# Refining a minibinder against UPF0235 protein F4X65_04265

The target is F4X65_04265, a UPF0235 family protein from a Chloroflexota bacterium.

Target sequence: MARIRVRVQPKASSNQVLDFRNGVLRVRVAAPPIDGKANAAVLDVVAKFLGVPRKDARIIRGATSREKMIEVENIDEEFLLRRLRAAERQSNERQPNERQSIEQRGR

The binding site centers on the target's A30–D35 loop, which includes the nonpolar stretch P32, P33 and I34. Around it lie V8, P10 and A12, the helical residues K37–N39, and a second loop carrying T64, S65 and R66.

Starting binder: QFEDDEELYDFLWEDGNDFLAFAKRTLSRRRLREFERLVKIGDWEKFAYALRNNFPDAIRRFLRER

This helical binder has 66 residues. Its Y9, L12, W13, L20, F35, V39, W44 and F47 surround the central loop, while its D10 pairs with target R66. Every structure and outcome here is computed, with nothing measured in a laboratory.

Each candidate adds mutations to the template, the best design up to that point, and is judged against it. Mutations always refer to the binder.

## E36L and V39I

This candidate is predicted to bind far better and becomes the template. In the binder's second helix, I39 meets target I34 and K37 as valine did, and its extra carbon may fill that space more snugly. Position 36 makes no lasting contact as either residue, so any effect there is probably indirect. The two contributions cannot be separated.

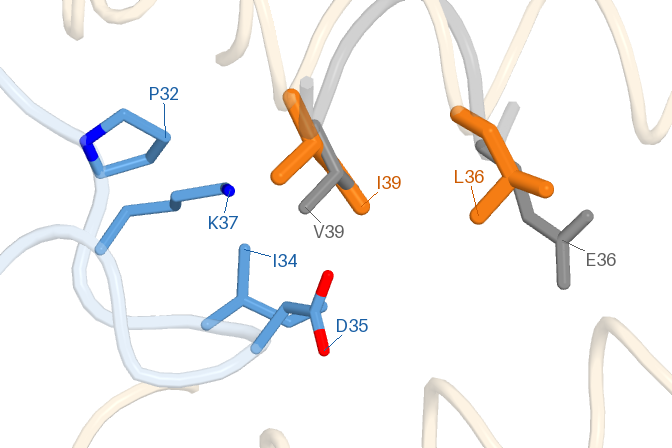
V39I and E36L near target I34 and K37, with old side chains gray, new ones orange and target residues blue. Throughout, dashed lines are the polar contacts of just the one model drawn; a bond that most other predictions lack is treated as absent in the text.

## W13M, N17D and L20M

Together these first-helix mutations are predicted to be helpful, and all are carried forward. M13 keeps target P33, T64, S65 and K68 but gives up tryptophan's reach to V8, A38, N39 and R66. M20 still meets target I34 and D35, D17 loses a faint contact with D35, and binder G42 loses a backbone hydrogen bond to target A31. Flexible methionine may fit more comfortably, but the contacts alone do not explain the gain.

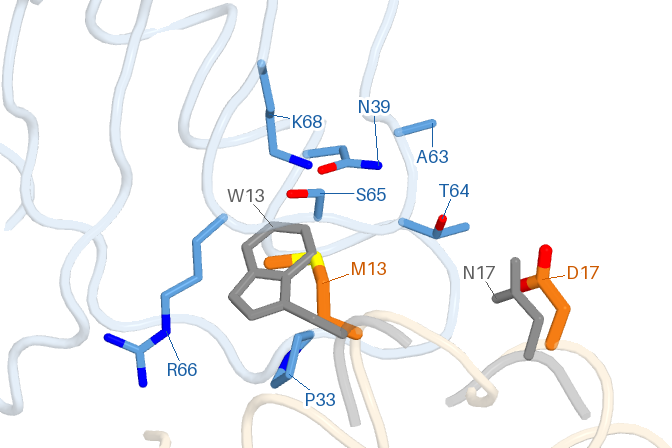
W13M and N17D with target P33, T64, S65 and K68.

## E6P, M13Q, M20V and F47A

By the model, this candidate is far less likely to bind. It cannot be placed reliably on the target, so only the old contacts offer clues. Proline removes E6's salt bridge to target R66, and alanine removes the F47 ring that covers target P32 and I34. Either loss could matter, as could the changes to both methionines.

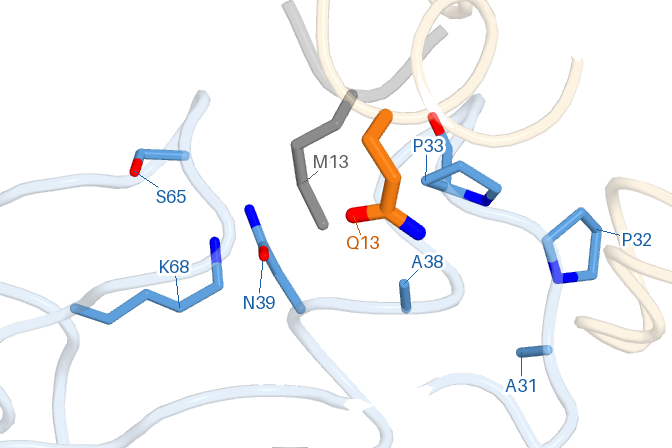
M13Q, overlaid on the template's pose, near target P33, S65 and K68.

## Y9F, M20N, F35M and E45Q

The result is inferior by the score. F9 adds target V8 and V29 to tyrosine's P10 and P33, and Q45 stays against target A12. However, N20 loses target D35, and M35 loses a light touch on I34. Less nonpolar cover around I34 may outweigh the added contacts, including those binder W44 gains with target A30 and A31.

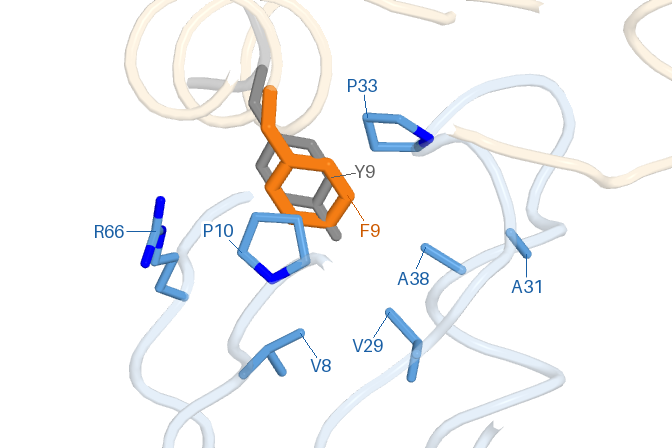
Y9F among target V8, P10, V29 and P33.

## Y9W, M20F, G42A and W44I

These mutations are predicted to weaken binding sharply, and the docking becomes uncertain. In the template, W44 opens the third helix, lying against target P32 and P33 and bonding through its backbone to A30. Isoleucine lacks the flat face that suits proline rings, and the other three mutations add bulk that may crowd the site.

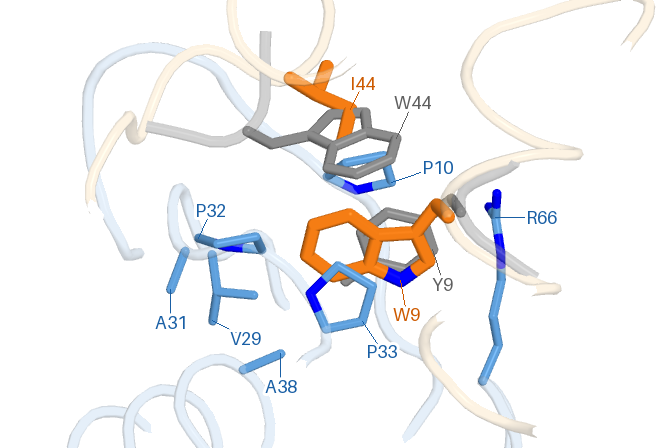
Y9W and W44I, superimposed on the template's pose, beside target P10, P32 and P33.

## E6D, M13W, E14A and I39V

This combination is predicted to bind much worse. Yet D6 keeps the salt bridge to target R66, A14 brushes T64 as glutamate did, and W13 regains its broad footprint. V39 even adds target D35. Reversing two mutations from earlier improvements may be the cost, and a wider set of contacts evidently need not mean a better design.

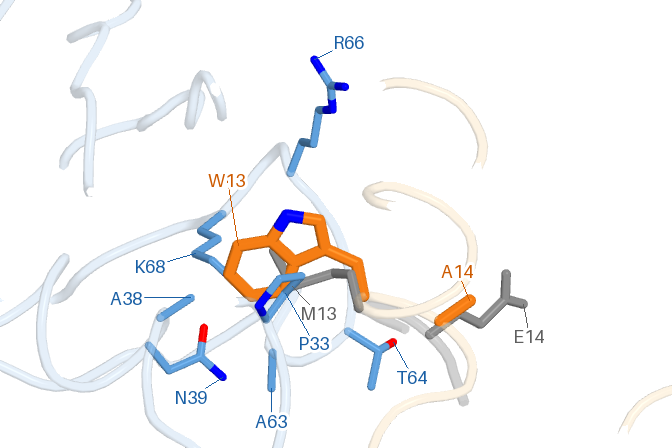
M13W and E14A with target P33, N39, T64 and R66.

## E6H, L12Y, G42L and E45L

The set is predicted to be very harmful, leaving no dependable binding geometry. Histidine removes the negative charge facing target R66, and tyrosine enlarges a side chain already against target P33. Leucine may also be too large for the binder's loop, where G42 skirts target A30–P32.

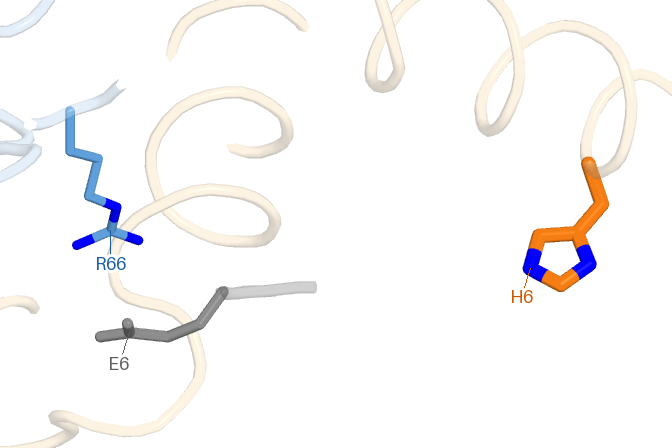
E6H facing target R66, laid onto the template's pose.

## G16E, G42Y and W44S

Binding is far less likely by the model, which finds no convincing placement. Binder G16 lies just beside target I34, and G42 beside A30–P32, so large replacements could collide with the target's loop. Serine also strips away the W44 ring that covers target P32 and P33.

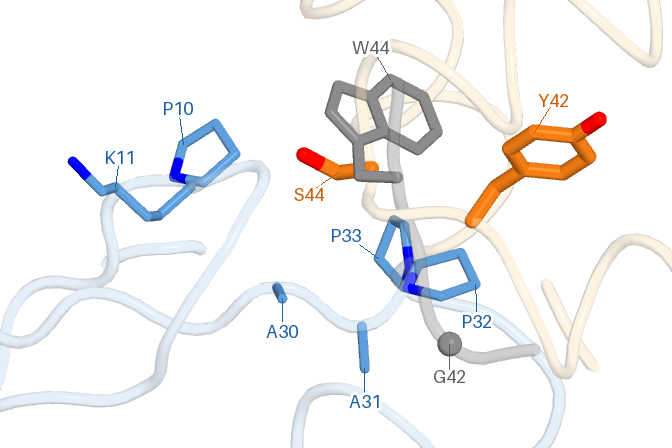
W44S and G42Y, overlaid on the template's pose, along target A30–P33.

## E14A, G16S and F19H

By the score, this candidate is markedly inferior, and its position on the target is unresolved. The original residues make only glancing contacts, E14 with target T64, and G16 and F19 with I34. Polar groups may be unwelcome beside I34, or losing F19 may disturb the binder's own core.

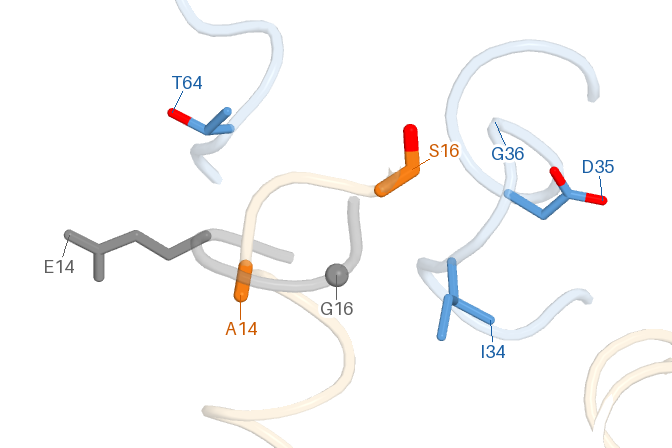
G16S and E14A near target I34 and T64, superimposed on the template's pose.

## Y9W and E45P

The pair is predicted to weaken binding. W9 keeps target P10 and P33 and adds V8, P45 retains target A12, and binder F35 settles against target I34. These contacts do not account for the decline, though the larger ring or proline's rigid backbone could introduce strain.

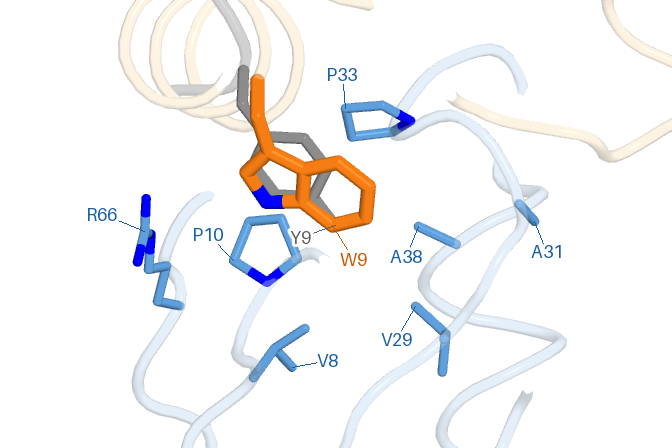
Y9W beside target V8, P10 and P33.

## L12M, M13R, E14A and W44M

Predicted binding is much worse, with no trustworthy complex to inspect. L12, M13 and W44 all contact target P33 in the template, so its surroundings change on several sides at once. Arginine also brings positive charge near target R66 and K68, which may repel it.

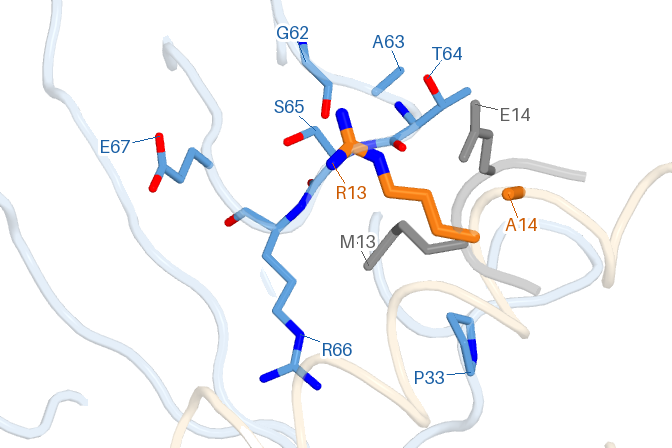
M13R and E14A, laid onto the template's pose, near target P33 and T64–R66.

## E6F, L12W, M13Y and F47L

These changes are predicted to be strongly harmful, and the binder's placement is doubtful. Phenylalanine cannot form E6's salt bridge with target R66. Larger rings at 12 and 13 may crowd target P33, while leucine offers P32 and I34 less surface than F47.

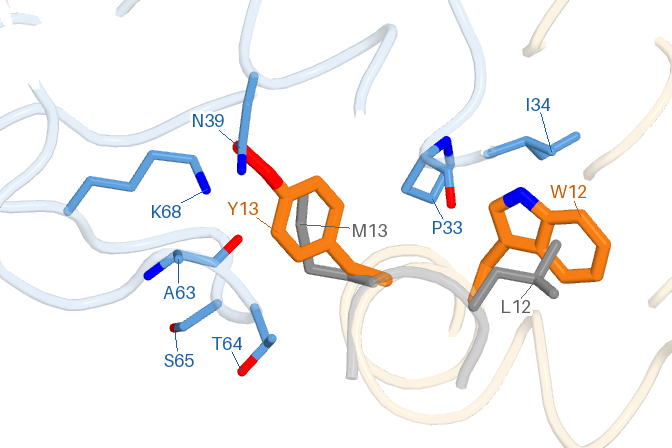
M13Y and L12W with target P33, I34, T64 and S65.

## E6K, D10M, M13S and F47I

The model makes this candidate much less likely to bind and gives it no reliable orientation. Both acidic partners of target R66 disappear, one replaced by a positive charge. Smaller residues at 13 and 47 probably also leave target P32–I34 less well covered.

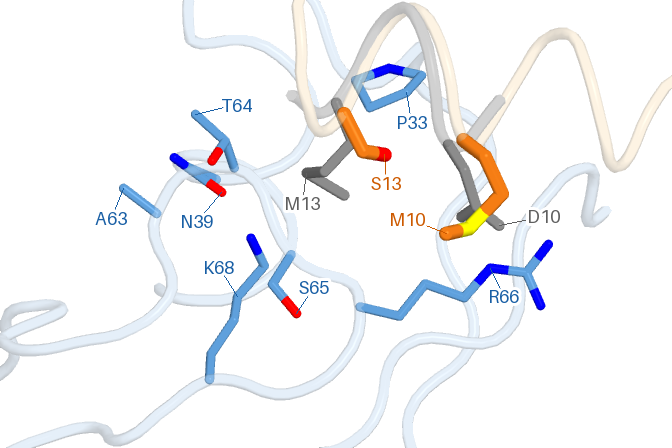
M13S and D10M with target P33, S65 and R66.

## D10Y, M13Q, E14Q and I39K

A large weakening of binding is predicted, and the complex is poorly defined. Tyrosine removes D10's salt bridge to target R66. Lysine replaces the nonpolar I39 beside target I34 and K37, where like charges could repel.

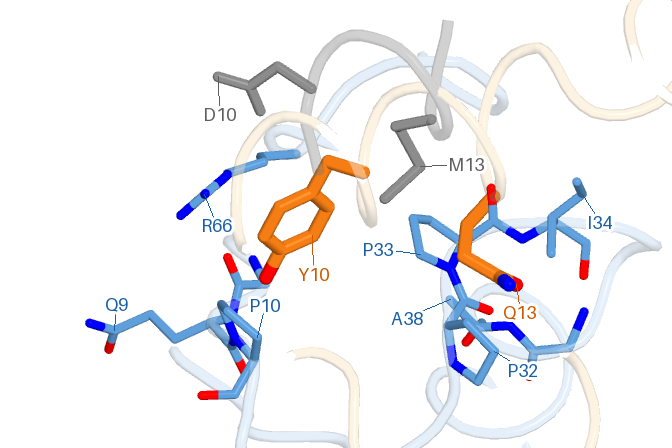
M13Q and D10Y, overlaid on the template's pose, near target P33 and R66.

## E6D, E14A, S28P and R29P

This candidate is superior by the score and becomes the new template. D6 keeps the salt bridge to target R66 and adds a hydrogen bond to it involving the backbone, while A14 still only grazes T64. The prolines make no lasting target contact but may stiffen the turn into the binder's second helix.

E6D and E14A also appeared in the much poorer candidate with M13W and I39V. That casts suspicion on those reversions, although the prolines differ too.

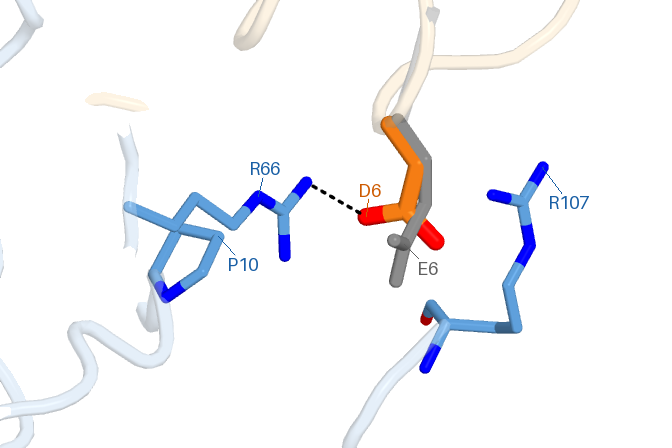
E6D with target P10, R66 and R107.

## D6L, A14S, G42H and D43G

Against the updated template, this set is predicted to bind far worse, and no clear docking emerges. Leucine cannot reproduce D6's charge pairing with target R66. G42 again forms a backbone hydrogen bond with target A31 in this template, and changing it along with D43 may reshape the binder's loop.

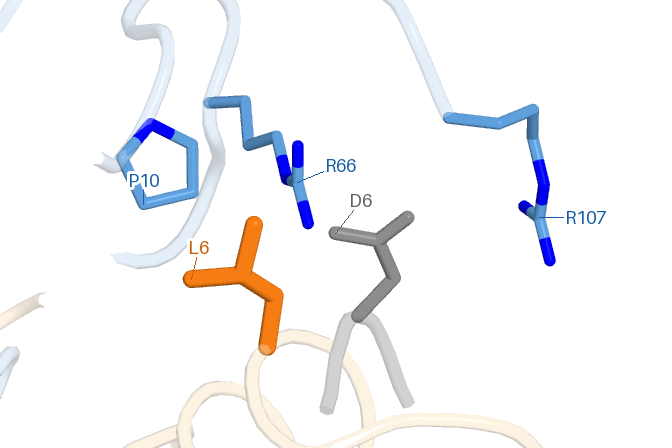
D6L near target R66, superimposed on the template's pose.

## M20L and E45I

The two mutations are predicted to be harmful. L20 keeps target D35 but loses I34, and I45 no longer holds glutamate's contact with target A12. Both replacements are shorter and branched, so reduced reach is a plausible cause.

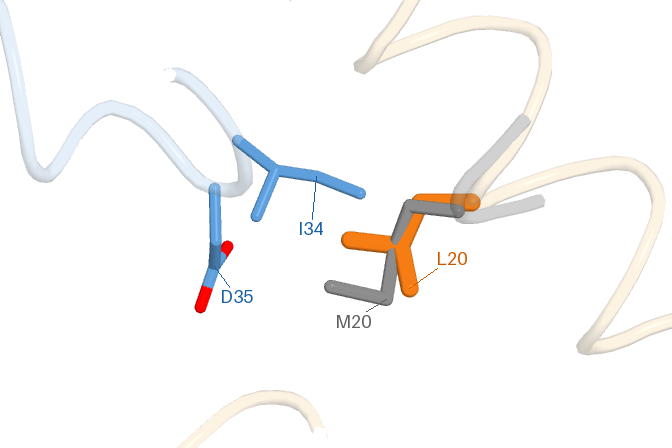
M20L beside target I34 and D35.

## The final design

The best design overall carries E6D, W13M, E14A, N17D, L20M, S28P, R29P, E36L and V39I. It is predicted to bind far better than the starting binder, and its interface is modelled with confidence.

Final binder: QFEDDDELYDFLMADGDDFMAFAKRTLPPRRLREFLRLIKIGDWEKFAYALRNNFPDAIRRFLRER

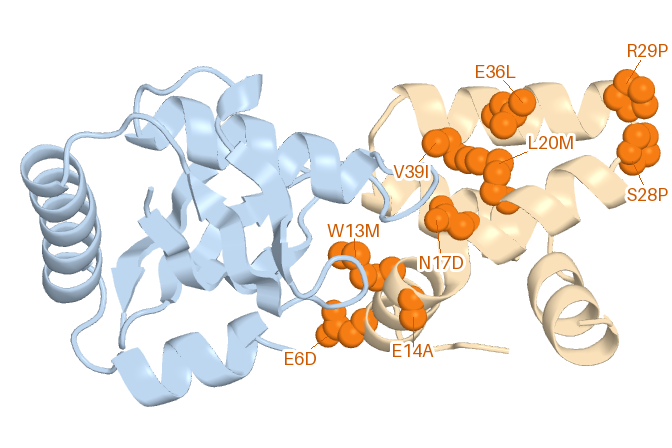
The final complex, with the target pale blue, the binder pale orange and side chains that differ from the start as orange spheres.

## What this target wants

The predictions favor a close-fitting nonpolar cradle around target P32, P33 and I34. Binder Y9, W44 and F47 supply aromatic faces, while L12, M13, M20 and I39 supply aliphatic surface. Beside this cradle, they favor acidic residues at binder positions 6 and 10 to pair with target R66.

They also favor keeping glycine at binder positions 16 and 42, close to the target's loop, with the backbones of G42 and W44 bonding to target A31 and A30. Binder E45 maintains contact with target A12.

The changes to avoid appear to be shrinking W44 or F47, enlarging the glycines or L12, removing the acids that face R66, and placing positive charge near target K37, R66 or K68. Because every candidate combines mutations, these preferences are inferences from groups of changes, and no single position is tested alone.